# Substitutions in a nanobody against a MerR family regulator

The target is a MerR family transcriptional regulator from Pseudomonadota, and the sequence used here may be one domain of the protein. The binder is a nanobody (VHH), with three variable loops, CDR1 to CDR3, on a conserved framework.

Target sequence: MKLLSIHEVAGRTGLTPHTLRYYERIGLISPVGRGIGGQRRYAEADIAWVEFLVRLRATRMPIARMKEFAILRSAGDVTYPYRRLMLETHLAELQQVMDDMQRAATTISEKIAFYKESERVSVARPND

Starting nanobody: QVQLQESGGGLVQPGGSLRLSCAASGFTSNVLWESWVRQAPGEGREWVSSINLSGGTNYYADSVKGRFTIARDNVKNTLYLLMDSLKSDDTAVYYCARLVRIGINKAKAYWGQGTQVTVSS

Computed backbone of the complex, before any changes:
């Protein structure tokens, strides 16, 4: 399996090299291997983990909570229940946000209909 | 030297109650989670309940929700499991566990020796 450079991983995940270095610095990503010149070399498992982190951020998980998840992961499979509970909690919060957005979209749709009708009514016919 | 010591197990009739205790000693700091896990004869370990100490949230397995209560005494550094409405299915050795931070990205789990709970008519 080919190892990827930080720039290749950035392109694949949509993160910047700066963000990838930051994630490593704060402990979200374990230190990755280095090539002869000192450049970071990402294995497929590293990339899979980064892709998961991207999904957590896309769904608005706070960095502090993501760091807790990474610490739990470091302790191995004994922490599976704790990681599951964290993700269940996050999923419940995400579902609530999705429900709120659906209600907002409905309200906006109703308001659009109101203005469309108001435009029609405000153009009154003066003749027969 | 860190130690976790469970106590309070015993023989109880169905519908009865027990309180398990887990006294902790030798831990310095940075406890992340405290848990109860049980193991029935010939079976794997089953997670029962946990406290997330950073958020203070209590969690329960579906099989024990509404019947068991996890609690902590910070002064005595003791974890409790209050078990009500006990059933024969609750028969097991009950272990307490502590997940402790040991580095910036590292944690380690510590386990007690267990206490036997037997629910039989």
């Amino acid at each position: 399996m080919k190892l990827l450079s930080i720039h290749e991983v950035a392109g694949r995940t949509g993160l910047t090299p700066h963000t990838l270095r930051y994630y490593e610095r704060i402990g979200l990503i374990s230190p990755v291997g280095r090539g002869i010149g000192g450049q970071r070399r990402y294995a497929e498992a590293d990339i899979a983990w980064v892709e998961f982190l991207v999904r957590l951020r896309a769904t608005r998980m706070p960095i502090a909570r993501m760091k807790e998840f990474a610490i739990l992961r470091s302790a191995g499979d004994v922490t599976y229940p704790y990681r599951r509970l964290m993700l269940e909690t996050h999923l419940a919060e995400l579902q609530q946000v999705m429900d709120d957005m659906q209600r907002a979209a409905t309200t906006i749709s109703e308001k659009i209909a109101f203005y469309k009708e108001s435009e029609r009514v405000s153009v009154a016919r003066p003749n027969d | 030297q860190v130690q976790l010591q469970e106590s309070g197990g015993g023989l109880v009739q169905p519908g009865g109650s027990l309180r398990l205790s887990c006294a902790a000693s030798g831990f310095t700091s940075n406890v992340l989670w405290e848990s109860w896990v049980r193991q029935a004869p010939g079976e794997g370990r089953e997670w029962v309940s946990s406290i997330n100490l950073s958020g203070g949230t209590n969690y329960y397995a579906d099989s024990v929700k509404g019947r068991f209560t996890i609690a902590r005494d910070n002064v005595k550094n003791t974890l409790y499991l209050l078990m009500d409405s006990l059933k024969s299915d609750d028969t097991a050795v009950y272990y307490c566990a502590r997940l402790v931070r040991i580095g910036i990205n590292k944690a380690k789990a510590y386990w007690g020796q267990g206490t036997q709970v037997t629910v039989s008519s």

Residues are numbered sequentially along each chain, not by an antibody scheme. The site on the target is mostly helical. It runs from Arg65 to Thr89, with a separate patch around Ile26 and Gly27, and mixes nonpolar and aromatic side chains such as Leu85 and Tyr82 with polar ones such as Glu68 and Ser74.

At the start, the binder's Trp33, Ser35, Trp47, Tyr59 and Leu99 gather around the target's Tyr82 and Leu85, while the backbone of CDR3 hydrogen-bonds to the target's Ser74. All structures and changes in binding described here are computed, not measured. Each trial makes one substitution in the best design so far, called the parent.

## Trial 1: Ala107Gly

How should the Ala107Gly variant rank against the parent in binding the target? It is predicted to rank above it.

Position 107, in CDR3, hydrogen-bonds to the target's Ser74 through its backbone, so the bond survives removal of the methyl group. The changes come elsewhere: the binder's Leu99 gains contact with the target's Leu72, and its Ile104 with the target's Ile26, while its Ala109 leaves the target's Val78. Glycine allows backbone angles that alanine disfavors, which may let the loop settle more closely against the target. Gly107 is carried forward.

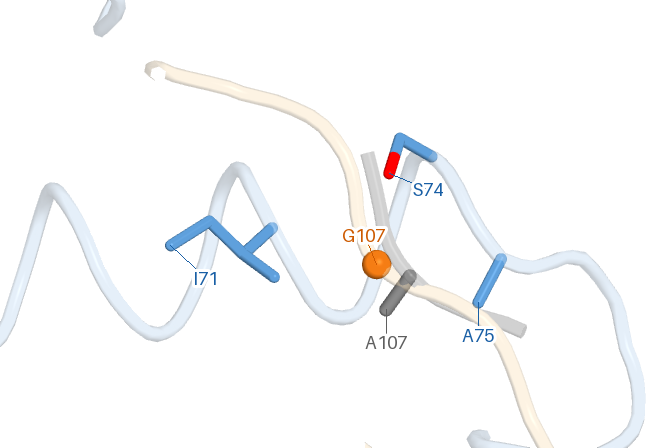
Ala107Gly, with the old side chain in gray, the new residue in orange and the target's Ile71, Ser74 and Ala75 in blue. These views use one predicted model apiece and draw its polar contacts as dashes; the discussion ignores those that don't recur across predictions.

## Trial 2: Arg101Lys

Does binding rise after Arg101Lys? No, predicted binding stays about flat.

Arg101 in CDR3 rests against the target's Ile71, and lysine does the same. Both carry a positive charge at the end of a long hydrocarbon stem. An isoleucine offers only nonpolar surface, so the choice of charged tip probably matters little. The parent keeps Arg101.

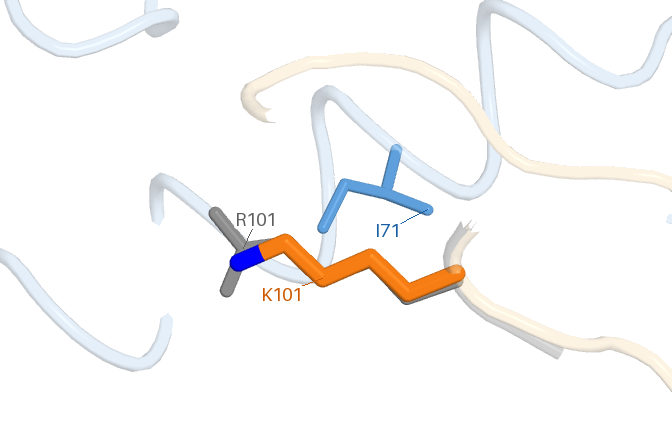
Arg101Lys beside the target's Ile71.

## Trial 3: Trp33Asp

Is binding better after Trp33Asp, or not? It is not; the prediction is far worse.

In the parent, Trp33 of CDR1 lies against the target's Tyr82 and Leu85 and hydrogen-bonds to its Glu68. The variant cannot be placed reliably on the target, so the explanation is an inference from what is removed. Aspartate has neither the broad ring nor the NH donor of tryptophan, and it would bring a negative charge near that glutamate. Trp33 stays.

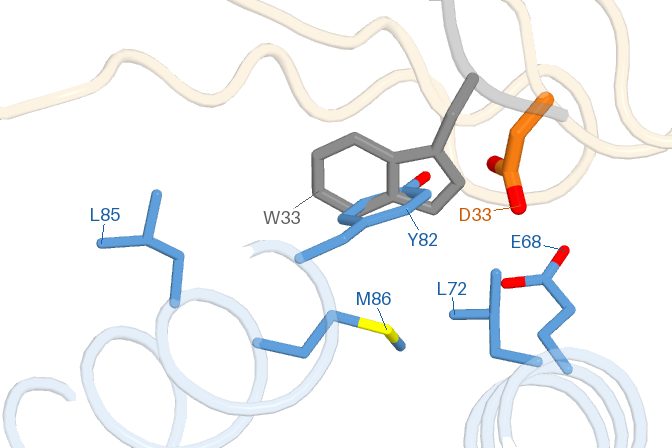
Trp33Asp with the target's Glu68, Leu72, Tyr82, Leu85 and Met86.

## Trial 4: Trp33Phe

Is binding lower or higher after Trp33Phe? It is computed to be much lower.

Phenylalanine is aromatic and could in principle cover part of the target's Tyr82 and Leu85. However, it is smaller than tryptophan and has no donor for the target's Glu68. No dependable bound arrangement emerges, and the result suggests that an aromatic ring alone is not enough here. Lost size and lost hydrogen bonding cannot be told apart. The substitution is dropped.

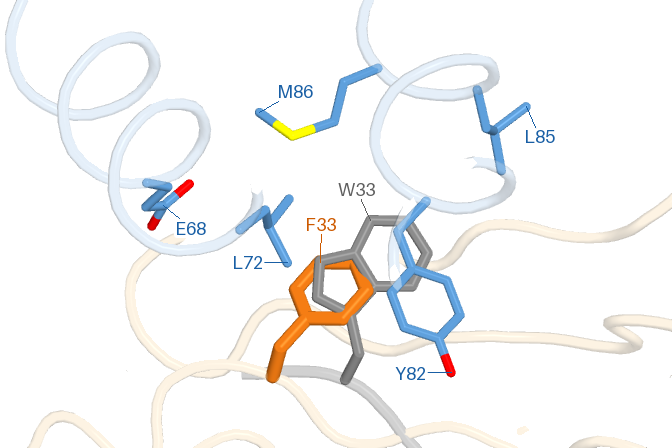
Trp33Phe among the target's Glu68, Leu72, Tyr82, Leu85 and Met86.

## Trial 5: Tyr59Thr

Where should the Tyr59Thr variant rank relative to the parent? Its predicted binding puts it below.

Tyr59 in CDR2 leans on the target's Leu85 and, in this parent, hydrogen-bonds to the target's Thr89. Threonine also has a hydroxyl group, but holds it close to the backbone and has no ring. The variant's placement is uncertain; a likely reading is that the short side chain cannot span the distance to the helix. Tyr59 is retained.

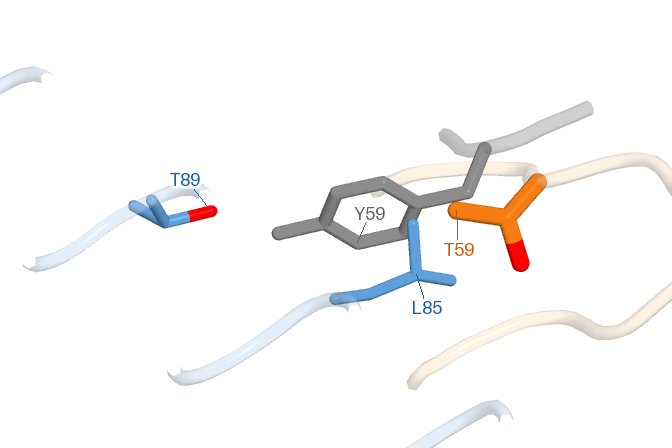
Tyr59Thr near the target's Leu85 and Thr89.

## Trial 6: Leu99Gln

Does Leu99Gln raise binding? No, computed binding remains roughly where it was.

Leu99 in CDR3 touches the target's Leu72, Thr79 and Tyr82. Glutamine keeps Leu72 and Tyr82 but loses Thr79. Meanwhile the binder's Trp33 gains contact with the target's Leu72, and its Asn52 gains a hydrogen bond to the target's Glu68. These gains may offset the loss, and a polar side chain of similar size appears to be tolerated. The parent keeps Leu99.

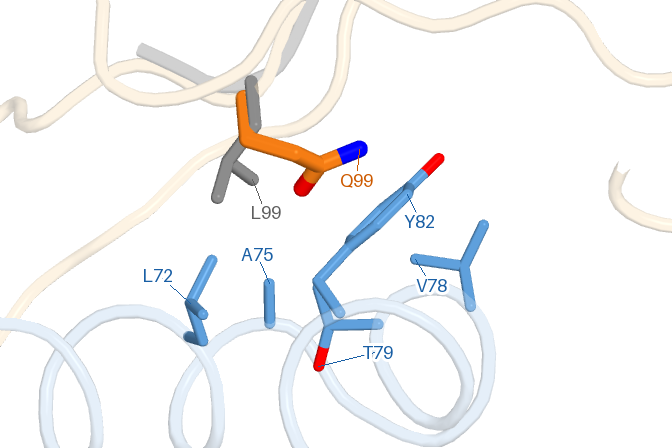
Leu99Gln with the target's Leu72, Ala75, Val78, Thr79 and Tyr82.

## Trial 7: Trp33Tyr

Is the nanobody a better binder after Trp33Tyr, or not? No, it is predicted to be worse.

The loss is smaller than with aspartate or phenylalanine. Tyrosine combines a ring with a hydrogen-bond donor, so it might partly imitate the way tryptophan covers the target's Tyr82 and Leu85 while bonding to its Glu68. That remains a guess, because the modelled complex is too uncertain to show new contacts. Trp33 stays in place.

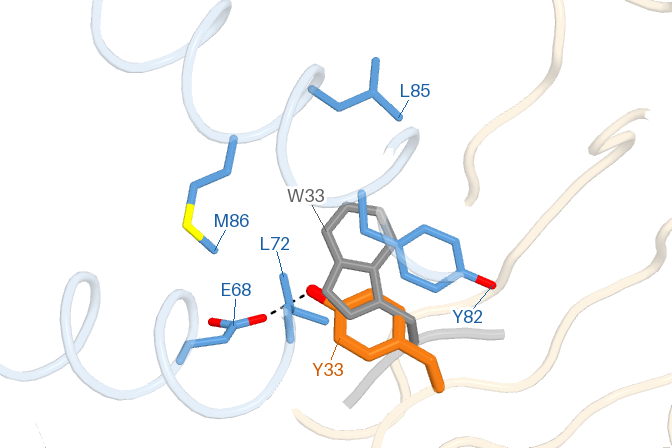
Trp33Tyr alongside the target's Glu68, Leu72, Tyr82, Leu85 and Met86.

## Trial 8: Leu32Lys

Does Leu32Lys leave binding lower or higher? Lower, according to the prediction.

Leu32 in CDR1 makes a nonpolar contact with the target's Ile71. Lysine replaces its compact, branched side chain with a flexible, charged one, and the variant finds no well-defined position on the target. The charge may be costly to accommodate beside an isoleucine, or leucine may help to hold CDR1 in shape. Leu32 is kept.

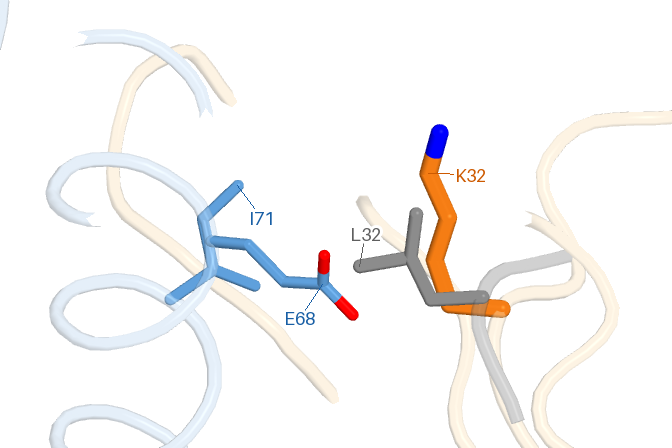
Leu32Lys near the target's Glu68 and Ile71.

## Trial 9: Asn105Gly

How should the Asn105Gly variant be ranked against the parent? Above it, in predicted binding.

Asn105 in CDR3 touches the target's Gly27, hydrogen-bonds to its Ser30 and makes a backbone hydrogen bond to its Ser74. Glycine keeps only the backbone bond, so the contacts do not explain the improvement. Perhaps glycine relieves strain in the loop, while the lost polar contact is worth little in competition with water. Gly105 joins Gly107 in the parent.

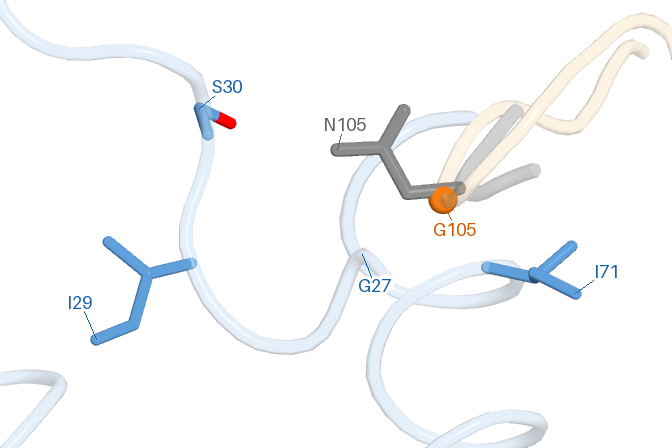
Asn105Gly with the target's Gly27, Ile29, Ser30 and Ile71.

## Trial 10: Asn52Arg

Does binding rise after Asn52Arg? Yes, it is computed to rise.

In this parent, Asn52 of CDR2 only grazes the target's Glu68. Arginine is longer and positively charged, and it forms a salt bridge with that glutamate. It also comes close to the like charge of the target's Arg65, and the binder's Ser54 loses its own hydrogen bond to Glu68. The salt bridge apparently outweighs these costs. Arg52 is carried forward with the two glycines.

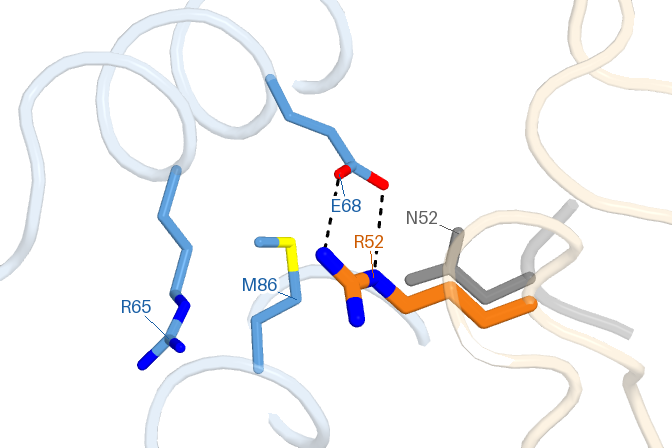
Asn52Arg with the target's Arg65, Glu68 and Met86.

## Trial 11: Asn30Gly

Is binding better after Asn30Gly, or not? It is no better; the prediction is essentially unchanged.

Neither asparagine nor glycine at this CDR1 position makes lasting contact with the target. The same exchange helps at binder position 105, where the backbone bonds to the target, so the value of a glycine seems to depend on where it sits. The parent keeps Asn30.

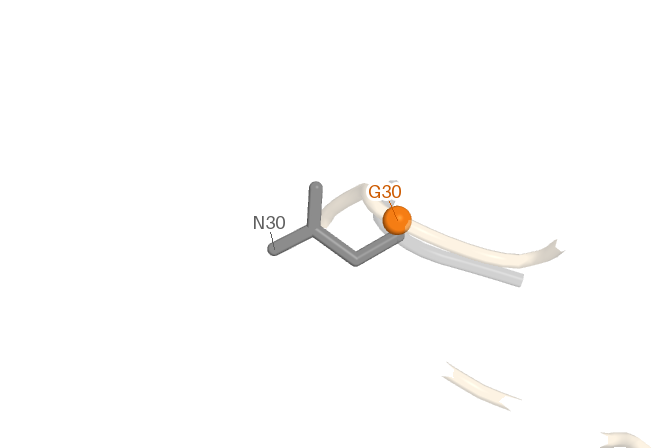
Asn30Gly in the binder, with no target residue close enough to be drawn.

## Trial 12: Leu99Ile

Is binding lower or higher after Leu99Ile? Neither; it is predicted to be about the same.

Isoleucine has the size and nonpolar character of leucine but branches closer to the backbone. It meets the same target residues, Leu72, Thr79 and Tyr82. Together with the glutamine result, this suggests that the position accepts medium-sized side chains without demanding an exact shape. Leu99 remains.

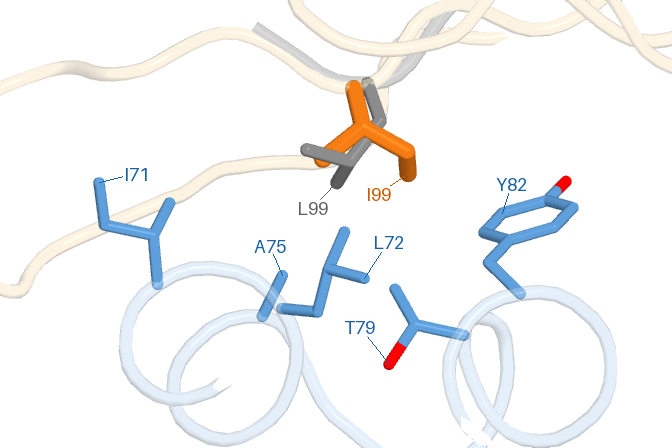
Leu99Ile among the target's Ile71, Leu72, Ala75, Thr79 and Tyr82.

## Trial 13: Lys108Tyr

Where does the Lys108Tyr variant rank beside the parent? The two are about level in computed binding.

Lys108 in CDR3 just brushes the target's Ala75, and tyrosine does no more. Trading a charge for an aromatic ring is a large chemical change, but the side chain probably meets too little of the target for it to matter. The substitution is not kept.

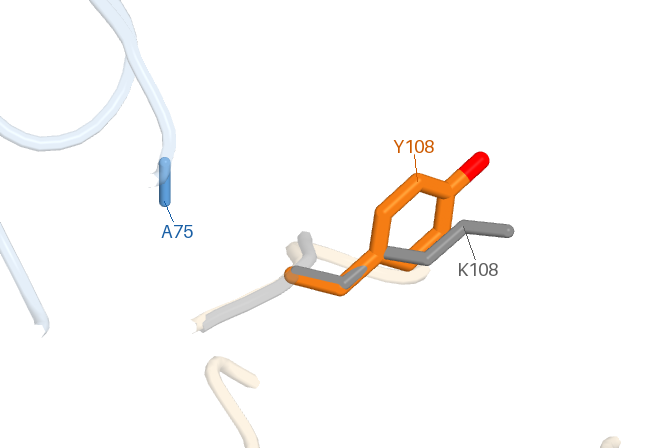
Lys108Tyr beside the target's Ala75.

## Trial 14: Ile104Val

Does binding go up with Ile104Val? No, it is expected to stay about flat.

Ile104 in CDR3 sits against the target's Ile26. Valine is one carbon smaller but is also branched and nonpolar, and it preserves the contact. The extra carbon seems to contribute little. The parent retains Ile104.

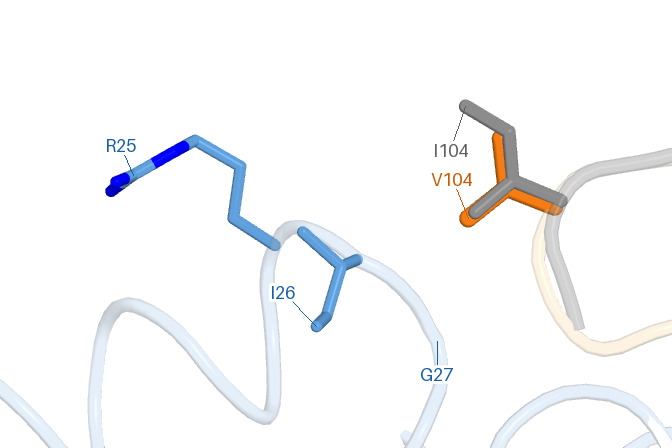
Ile104Val with the target's Arg25, Ile26 and Gly27.

## Trial 15: Ser54Met

Does Ser54Met make binding better, or not? It does not; modelled binding is much the same.

With Arg52 in place, the binder's Ser54 in CDR2 has only marginal contact with the target's Glu68, and the same is true of methionine. The longer, nonpolar side chain presumably finds little to gain beside a carboxylate. Ser54 stays.

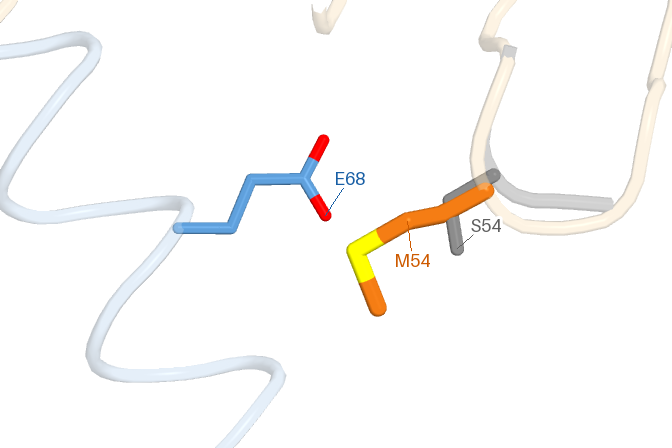
Ser54Met near the target's Glu68.

## The resulting design

The best design overall carries Asn52Arg, Asn105Gly and Ala107Gly. It is predicted to bind far better than the starting nanobody, with moderate confidence in the modelled interface.

Final nanobody: QVQLQESGGGLVQPGGSLRLSCAASGFTSNVLWESWVRQAPGEGREWVSSIRLSGGTNYYADSVKGRFTIARDNVKNTLYLLMDSLKSDDTAVYYCARLVRIGIGKGKAYWGQGTQVTVSS

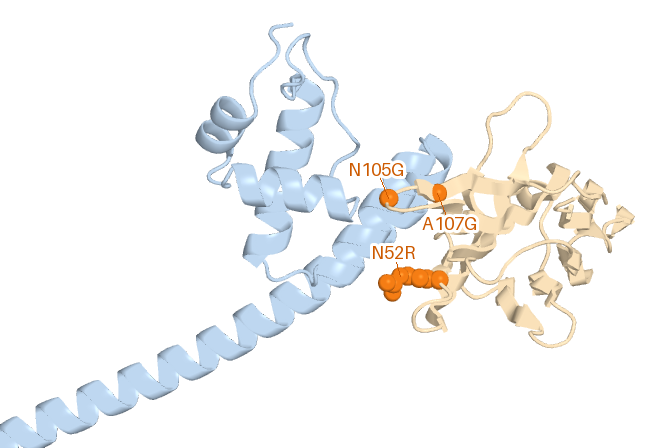
The whole final complex, with the target in pale blue, the binder in pale orange and the side chains that differ from the start as orange spheres.

## What this target wants from a binder

The predictions favor large aromatic side chains over the target's Tyr82 and Leu85. Binder position 33 is the most sensitive of those tried: tryptophan covers this patch while hydrogen-bonding to the target's Glu68. Tyrosine is favored over threonine at 59, and leucine over lysine at 32, beside the target's Ile71. The binder's Ser35, Trp47 and Trp111 also contact the target, but their importance is untested.

The predicted gains come from arginine at binder position 52, paired with the target's Glu68, and from glycines at 105 and 107, where CDR3 engages the target's Ser74 through its backbone. There is latitude elsewhere in the binder, with leucine, isoleucine or glutamine at 99, arginine or lysine at 101, and isoleucine or valine at 104. The substitutions tried at 30, 54 and 108, which have little or no contact with the target, make no clear difference.

The changes to avoid, on these predictions, are shrinking the binder's Trp33, even to another aromatic residue, shortening its Tyr59 to threonine, and putting a lysine in place of its Leu32.